Scientist: The target is a bacterial YCII-related domain-containing protein, or possibly one domain of it, with this sequence: MSTDGTYLAVFLSNKTSPRWRAWDAMSEEDRRAKAEAGVAAVKAWDAKHRDVIVYGGGPLGSTKRTSLEGVADAVNELTVFVVVRAPSHEAAAKLFENHPHMTIFPCDAVDVMPLLSGPSES

The starting design is a minibinder of 93 residues: MISKEMEVEMLKIGLEVVSKITLETDMHEIRRLIEAAFKERGIDTRTEEGSLAFHLVLFEFSMLFQGKTEENIEKFRRMLERLLARNERRLAQ

This is the structural model for those sequences.
């Protein structure tokens, strides 16, 4: 078993943020060109870090929220996820410095959190 | 980089897929429809260009479904039609 831990990275954004407003203000042509650059850069990032990516994740779709009031449609800020292996929490977080989801796409931040064992794994 | 020929194919794929979805269609089905459309056209999505093209199409549909309405689906379809017509003209020149 590896001594490295696993970490969930979740990219955060919402459609009312200044970065999203700037994205939406671009022409269709400019937005598509920037999206092409962004997807290419994310693919390059994934290739560079292939050996530490545990689950490649990807974009998150619409949200259903289950609560004591039942199941409803909901909105949150979670946009993309990936699971990585790293020797420490700080090392895991540093992998995402200058990630193209933030430098090209309008994500505001990425939260990186350790994945702890579930009941069936303890 | 995406070639101009691949850009035209991506727009055709987008139009095919958008014609097959409703508000009840989830992203897993959309991904499968996109995969099938690339395969139908003989485009190998494991190559560098094919993979980029696939993920760009998937990205555009993921953005559509964060604000999904019948109106937004129709707007997306019309946008793809405009872009296809423009890009086919550019390719022919």
């Amino acid at each position: 078993m590896s001594t490295d831990g696993t970490y969930l990275a979740v990219f955060l954004s919402n459609k009312t943020s200044p970065r999203w407003r700037a994205w939406d203000a671009m022409s269709e042509e400019d937005r598509r060109a920037k999206a092409e650059a962004g997807v290419a850069a994310v693919k390059a990032w994934d290739a560079k870090h292939r050996d530490v990516i545990v689950y490649g994740g990807g974009p998150l779709g619409s949200t259903k929220r289950t609560s004591l009031e039942g199941v409803a449609d909901a909105v949150n800020e979670l946009t993309v996820f990936v699971v990585v292996r790293a020797p420490s929490h700080e090392a895991a977080a540093k992998l995402f410095e200058n990630h193209p989801h933030m430098t090209i796409f309008p994500c505001d931040a990425v939260d990186v959190m350790p994945l702890l064992s579930g009941p069936s794994e303890s | 980089m995406i070639s101009k020929e691949m850009e035209v194919e991506m727009l055709k794929i987008g139009l095919e897929v958008v014609s097959k979805i409703t508000l009840e269609t989830d992203m897993h089905e959309i991904r499968r429809l996109i995969e099938a459309a690339f395969k139908e056209r003989g485009i190998d999505t494991r190559t560098e260009e094919g993979s980029l093209a696939f993920h760009l199409v998937l990205f555009e549909f993921s953005m559509l479904f964060q604000g999904k309405t019948e109106e937004n689906i129709e707007k997306f379809r019309r946008m793809l039609e405009r872009l296809l017509a423009r890009n086919e003209r550019r390719l022919a020149q």

What does the site look like?

Colleague: Much of it is helical. The target offers nonpolar surface at Trp20, Ala35, Val39 and Ala40, among the charged Glu28, Glu29, Arg32, Glu36 and Lys43. Its loops contribute Lys15, Pro59 through Ser62, and Phe105, and a strand adds Thr79. The starting binder meets this surface mainly with helices 3 and 4. All the structures and binding effects we discuss are predicted, not measured.

Scientist: Each round builds on the running best, initially the starting design. What does L52R do?

Colleague: Predicted binding is reduced. Leu52, on binder helix 3, rests against the target's Val39 and Ala40. The arginine variant cannot be placed reliably, but a long, charged side chain probably suits that small nonpolar patch poorly. Leucine stays.

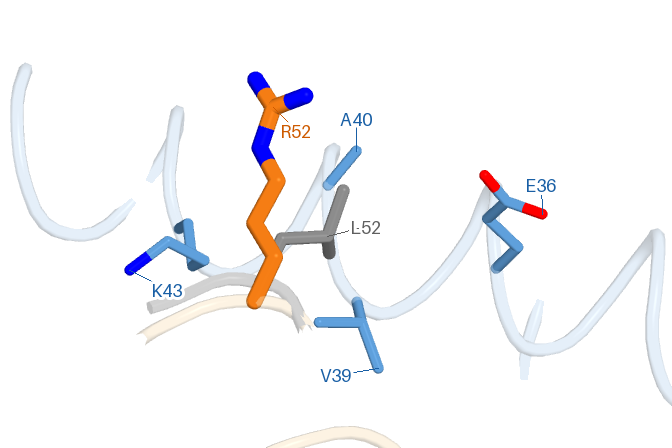
L52R beside target Glu36, Val39, Ala40 and Lys43, with the old side chain in gray, the new one in orange and target residues in blue. Only one of the repeated predictions is pictured each time, with dashes for its possible hydrogen bonds; the description keeps to bonds found in a majority of the models.

Scientist: How about E60G+M79G?

Colleague: That pair ranks far lower and is dropped. Binder Glu60 on helix 3 forms a salt bridge with target Arg32, while Met79 on helix 4 lies against target Glu28. Glycines remove both side chains and may also loosen the helices. There is no dependable model of this complex, and the two effects cannot be separated.

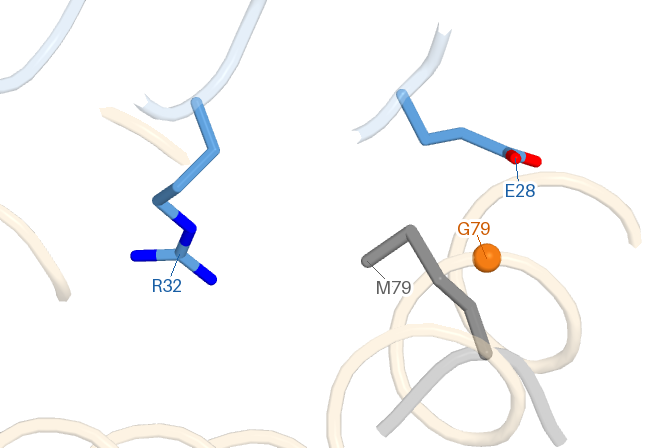
M79G with target Glu28 and Arg32.

Scientist: What happens with M63W?

Colleague: Predicted binding is essentially unchanged. Met63 on binder helix 3 touches target Trp20, and the larger tryptophan reaches target Trp23 as well. The added aromatic contact brings no evident benefit, so methionine remains.

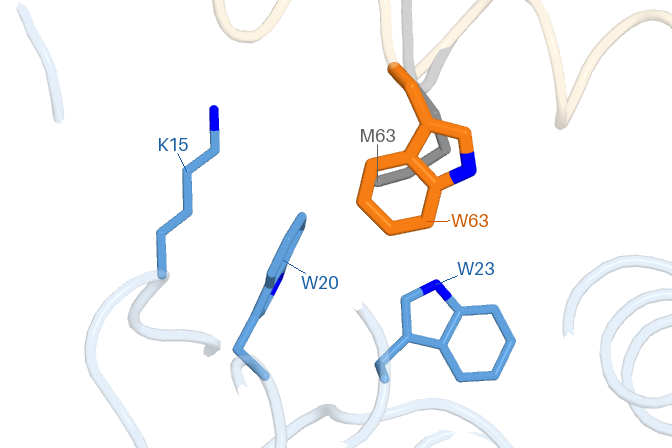
M63W near target Lys15, Trp20 and Trp23.

Scientist: And E60D?

Colleague: It ranks about level with the running best and is not adopted. Aspartate is one carbon shorter than glutamate but still forms the salt bridge to target Arg32. That pairing seems to tolerate either length.

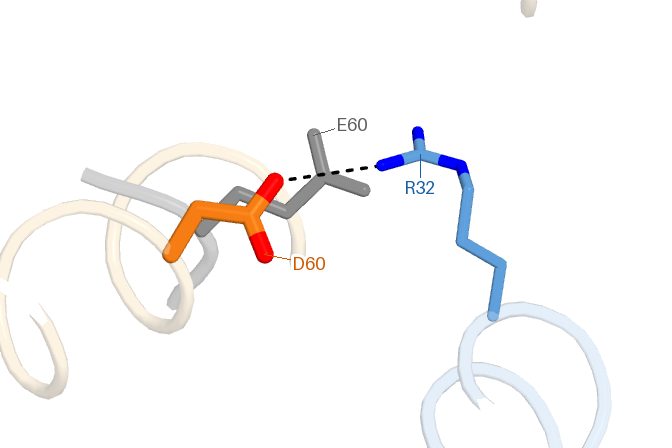
E60D next to target Arg32.

Scientist: How does S51Q fare?

Colleague: Predicted affinity decreases sharply, so serine is retained. Ser51 on binder helix 3 hydrogen-bonds to target Lys43. Glutamine can form hydrogen bonds too, but it may be too long for this spot. That is an inference, since the variant's position on the target is uncertain.

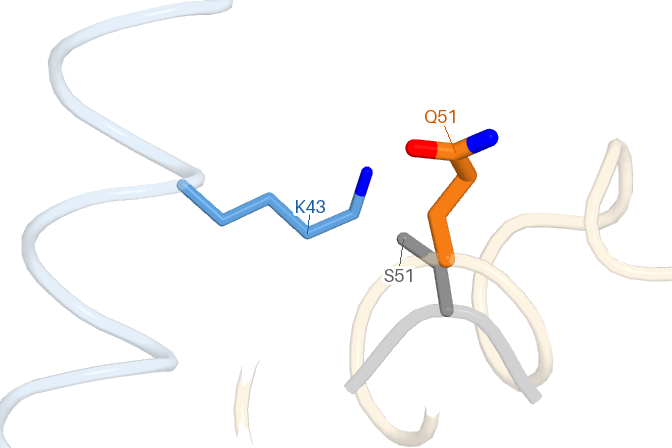
S51Q with target Lys43.

Scientist: What comes of I2R+F59Y?

Colleague: Together they are computed to be about neutral. Binder Ile2, in the opening loop, contacts target Glu36 and makes a backbone hydrogen bond to it. Arginine trades that bond for a salt bridge but approaches the target's positive Arg32. On helix 3, Phe59 touches target Trp23, Ala35 and Phe105, whereas tyrosine touches Val39 and Phe105. Gains and losses may cancel, and neither change is kept.

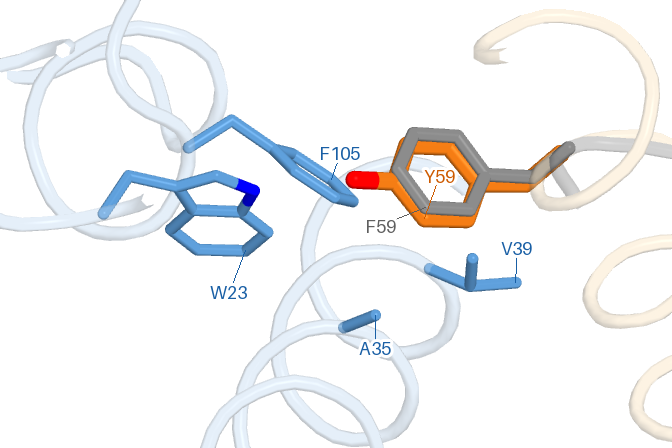
F59Y among target Trp23, Ala35, Val39 and Phe105.

Scientist: What about L56R+R86N?

Colleague: This combination is predicted to diminish binding and is set aside. Leu56 on binder helix 3 nestles against target Ala35, Glu36 and Val39, and Arg86 on helix 4 pairs with target Glu29. Putting charge into a packed position could hurt, as could removing a salt bridge. No trustworthy structure emerges, and this round cannot apportion the loss.

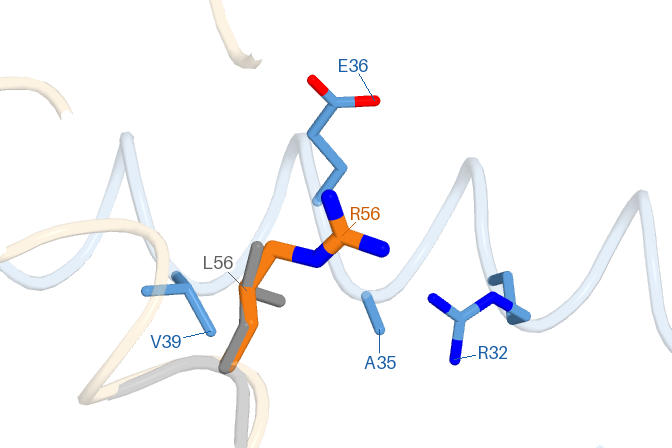
L56R with target Arg32, Ala35, Glu36 and Val39.

Scientist: What does E7K do?

Colleague: Predicted binding is improved. Glu7 on binder helix 1 sits close to target Glu36, putting two negative charges together. Lysine only grazes Glu36, so the gain probably reflects relief of repulsion more than any new bond. Binder Leu56 loses its contact with target Val39, but the E7K variant still becomes the running best.

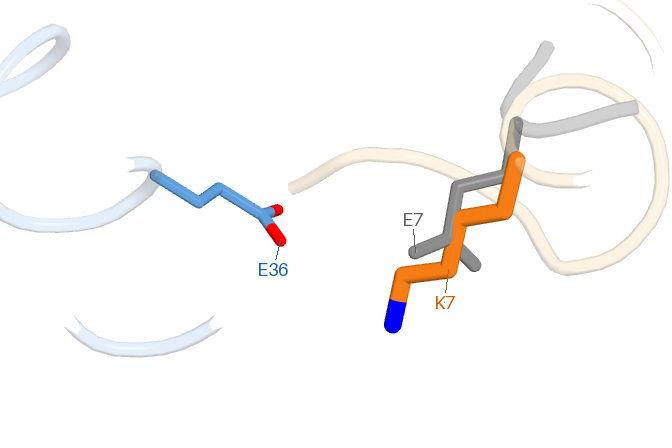
E7K beside target Glu36.

Scientist: Where does F59D rank?

Colleague: It ranks lower. In the running best, binder Phe59 lies against target Ala35 and Phe105, while aspartate only skims the target's Pro59 and Phe105. A small, charged group is presumably a poor cover for this nonpolar surface. Although binder Leu56 regains target Val39, the change is discarded.

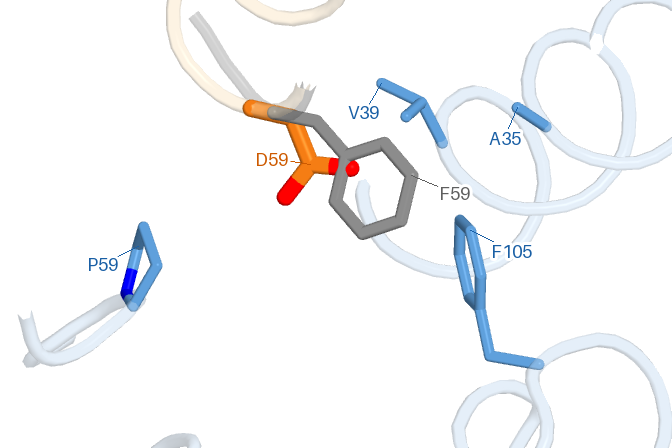
F59D near target Ala35, Val39, Pro59 and Phe105.

Scientist: And H55L+E60W?

Colleague: They are computed to be strongly unfavorable, and neither goes forward. His55 on binder helix 3 has only marginal contact with target Val39 and Lys43, whereas Glu60 both leans on target Arg32 and pairs with its charge. Replacing that acid with a bulky ring is a plausible cause, but the complex is not reliably modelled and H55L may contribute.

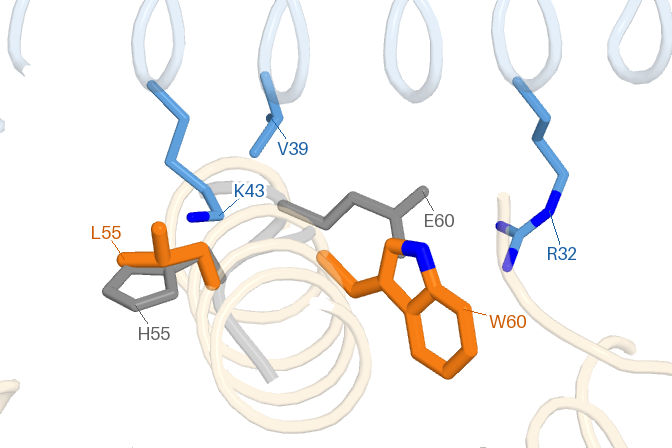
H55L+E60W with target Arg32, Val39 and Lys43.

Scientist: How does L52Y turn out?

Colleague: Predicted binding is greatly reduced, so binder Leu52 stays against target Val39 and Ala40. The tyrosine variant has no convincing placement. Since both arginine and tyrosine rank below leucine, this patch seems to prefer a modestly sized, fully nonpolar side chain.

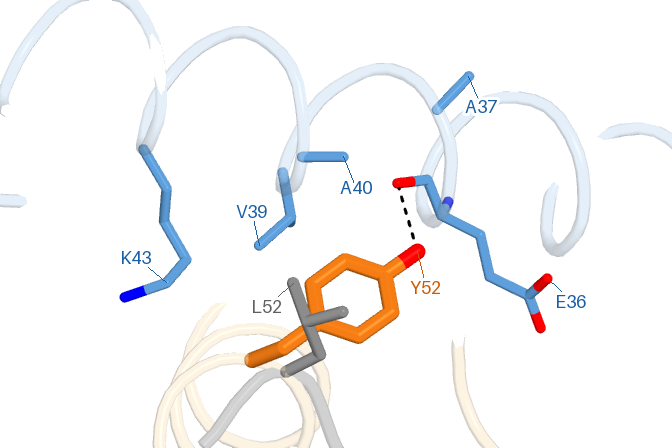
L52Y among target Glu36, Ala37, Val39, Ala40 and Lys43.

Scientist: What is the result for M63R?

Colleague: Predicted affinity decreases, and methionine is kept. Binder Met63 contacts target Trp20. Arginine preserves that, reaches target Trp23 and forms a salt bridge with target Asp24, but it also comes near target Arg31. Repulsion, or the cost of stripping water from the charge, may outweigh the added contacts.

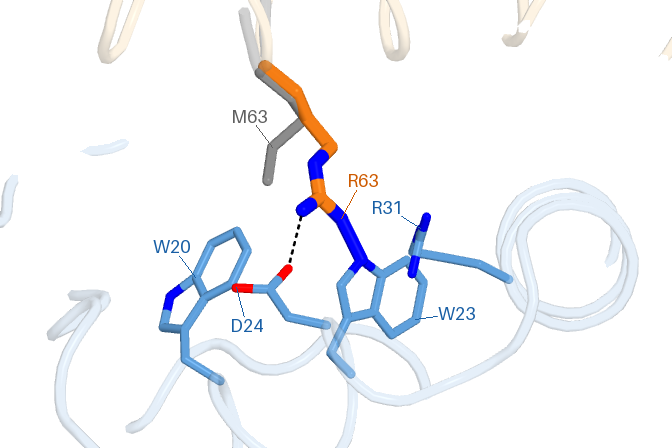
M63R with target Trp20, Trp23, Asp24 and Arg31.

Scientist: What about E60D+F65W?

Colleague: Predicted binding stays about the same, so the running best stands. Binder Asp60 holds the salt bridge to target Arg32 with less packing. At position 65 on helix 3, tryptophan hardly reaches target Ser62, just like phenylalanine, so the larger ring appears to add little. Elsewhere, binder Leu56 picks up target Val39 while binder Leu83 loses target Glu28.

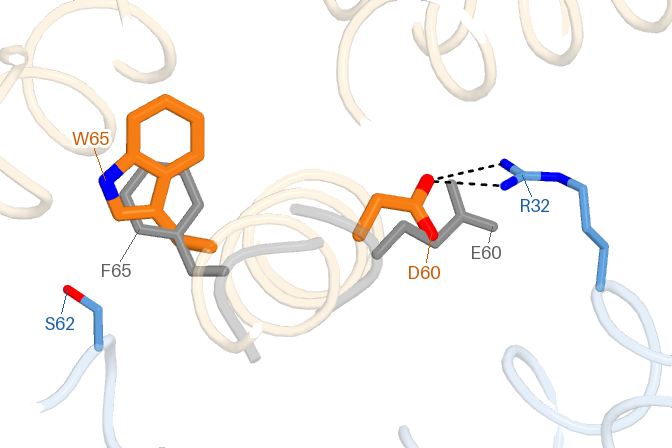
E60D+F65W with target Arg32 and Ser62.

Scientist: How does M1N+L56R compare?

Colleague: It ranks much lower and is not kept. Met1, in the binder's opening loop, only brushes target Glu36, while Leu56 sits against target Ala35 and Glu36. The variant's binding geometry is unresolved. Both pairs containing L56R rank lower, which casts suspicion on that arginine, although neither isolates it.

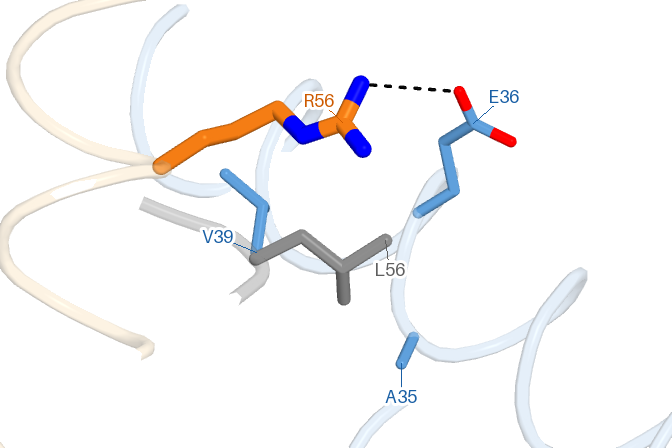
L56R beside target Ala35, Glu36 and Val39.

Scientist: What happens with I2L+F65D?

Colleague: Predicted affinity increases greatly, and both changes join E7K in the running best. Binder Leu2 keeps isoleucine's packing and backbone hydrogen bond with target Glu36. Where Phe65 scarcely met target Ser62, Asp65 hydrogen-bonds to both its backbone and its side chain. Binder Gln66 also gains contact with target Gly61 and a hydrogen bond to the backbone of target Leu78, and binder Leu11 now meets target Arg32. The new polar contacts look like the likelier explanation, but neither change is assessed alone.

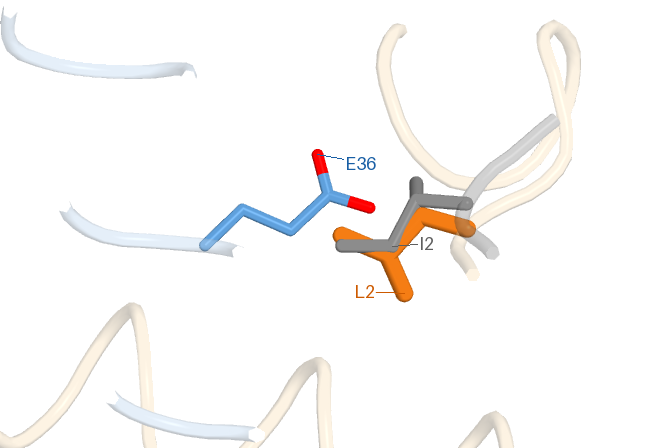
I2L next to target Glu36.

Scientist: And L11D?

Colleague: It is predicted to boost binding strongly and is carried forward. Leu11 on binder helix 1 merely rests on target Arg32, while aspartate forms a salt bridge with it. Binder Met10, Leu56 and Glu60 also gain packing against that arginine, though Gln66 loses its bond to target Leu78. The benefit probably comes from giving Arg32 another acidic partner and a snugger surround.

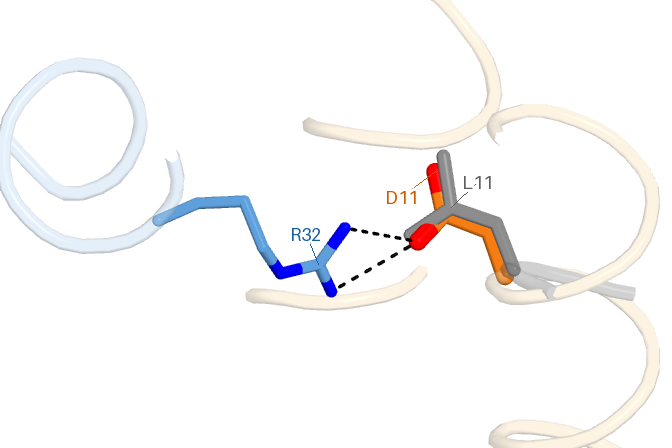
L11D with target Arg32.

Scientist: What does F59L do?

Colleague: Predicted binding is roughly unchanged, so phenylalanine remains. Leucine keeps the contact with target Phe105 but gives up Ala35, and binder Gln66 recovers its bond to the backbone of target Leu78. Taken with F59D, this suggests that nonpolar bulk matters more here than an aromatic ring.

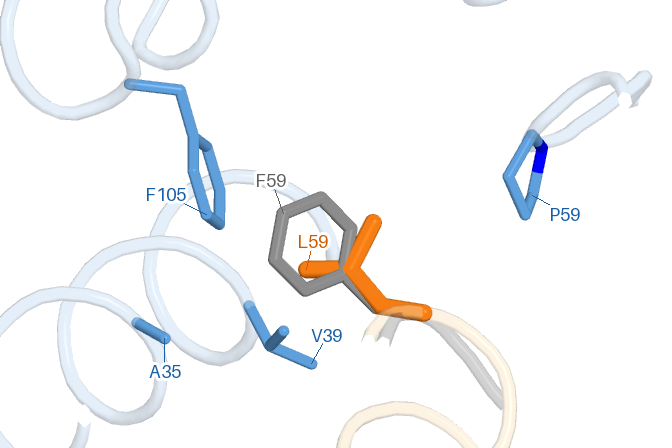
F59L near target Ala35, Val39, Pro59 and Phe105.

Scientist: How does L56K fare?

Colleague: It is computed to be highly unfavorable, and leucine stays. Lysine still lies against target Ala35, Glu36 and Val39, but it puts a positive charge beside Arg32, where leucine simply packed. Binder Met10, Phe59 and Gln66 lose their respective contacts with target Arg32, Ala35 and Lys15. A new salt bridge from binder Lys7 to target Glu36 and packing of binder Leu83 on Arg32 do not compensate. Positive charge seems ill suited to this position, in line with both L56R pairs.

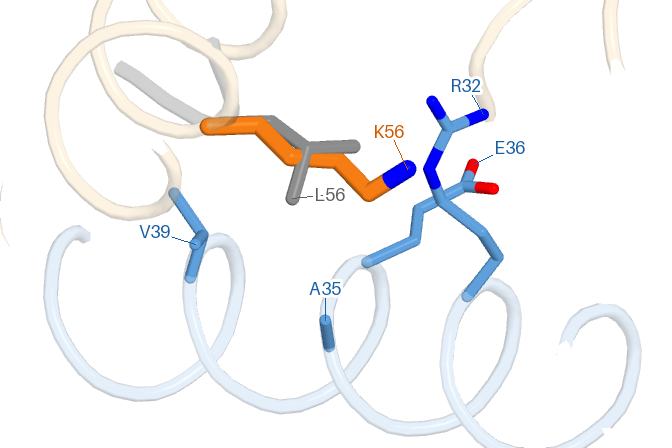
L56K among target Arg32, Ala35, Glu36 and Val39.

Scientist: Which design ranks highest overall?

Colleague: The one carrying I2L+E7K+L11D+F65D, which ranks far above the start and has a confidently predicted interface. Its sequence is: MLSKEMKVEMDKIGLEVVSKITLETDMHEIRRLIEAAFKERGIDTRTEEGSLAFHLVLFEFSMLDQGKTEENIEKFRRMLERLLARNERRLAQ

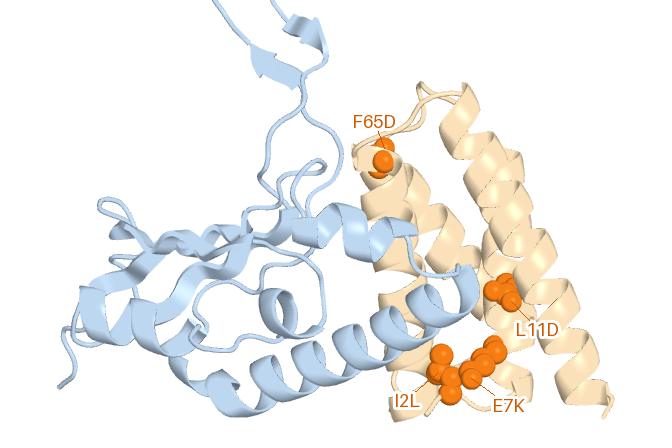
The whole final complex, with the target in pale blue, the binder in pale orange and the side chains that differ from the start as orange spheres.

Scientist: So what does this target want from a binder?

Colleague: The predictions favor a nonpolar face on binder helix 3, with leucines at 52 and 56 covering target Ala35, Val39 and Ala40. Phenylalanine or leucine suits position 59 against target Phe105, and methionine or tryptophan suits 63 against target Trp20.

Around that face, they favor matched polar groups: aspartate at 11 and either acid at 60 for target Arg32, a small serine at 51 for target Lys43, and lysine over glutamate at 7 near target Glu36. Aspartate at 65, bonding to target Ser62, is favored together with leucine at 2. On helix 4, binder Arg82 and Arg86 pair with target Glu28, and Arg90 with target Glu29, though no round isolates their value.

The predictions argue against charge at binder positions 52 and 56, at least positive charge, and against aspartate at 59 or arginine at 63. They also discourage larger side chains at 51 and 52 and, less certainly, losing the acid at 60. An extra contact is not enough in itself, because the side chain's size and charge must also suit the target residues around it.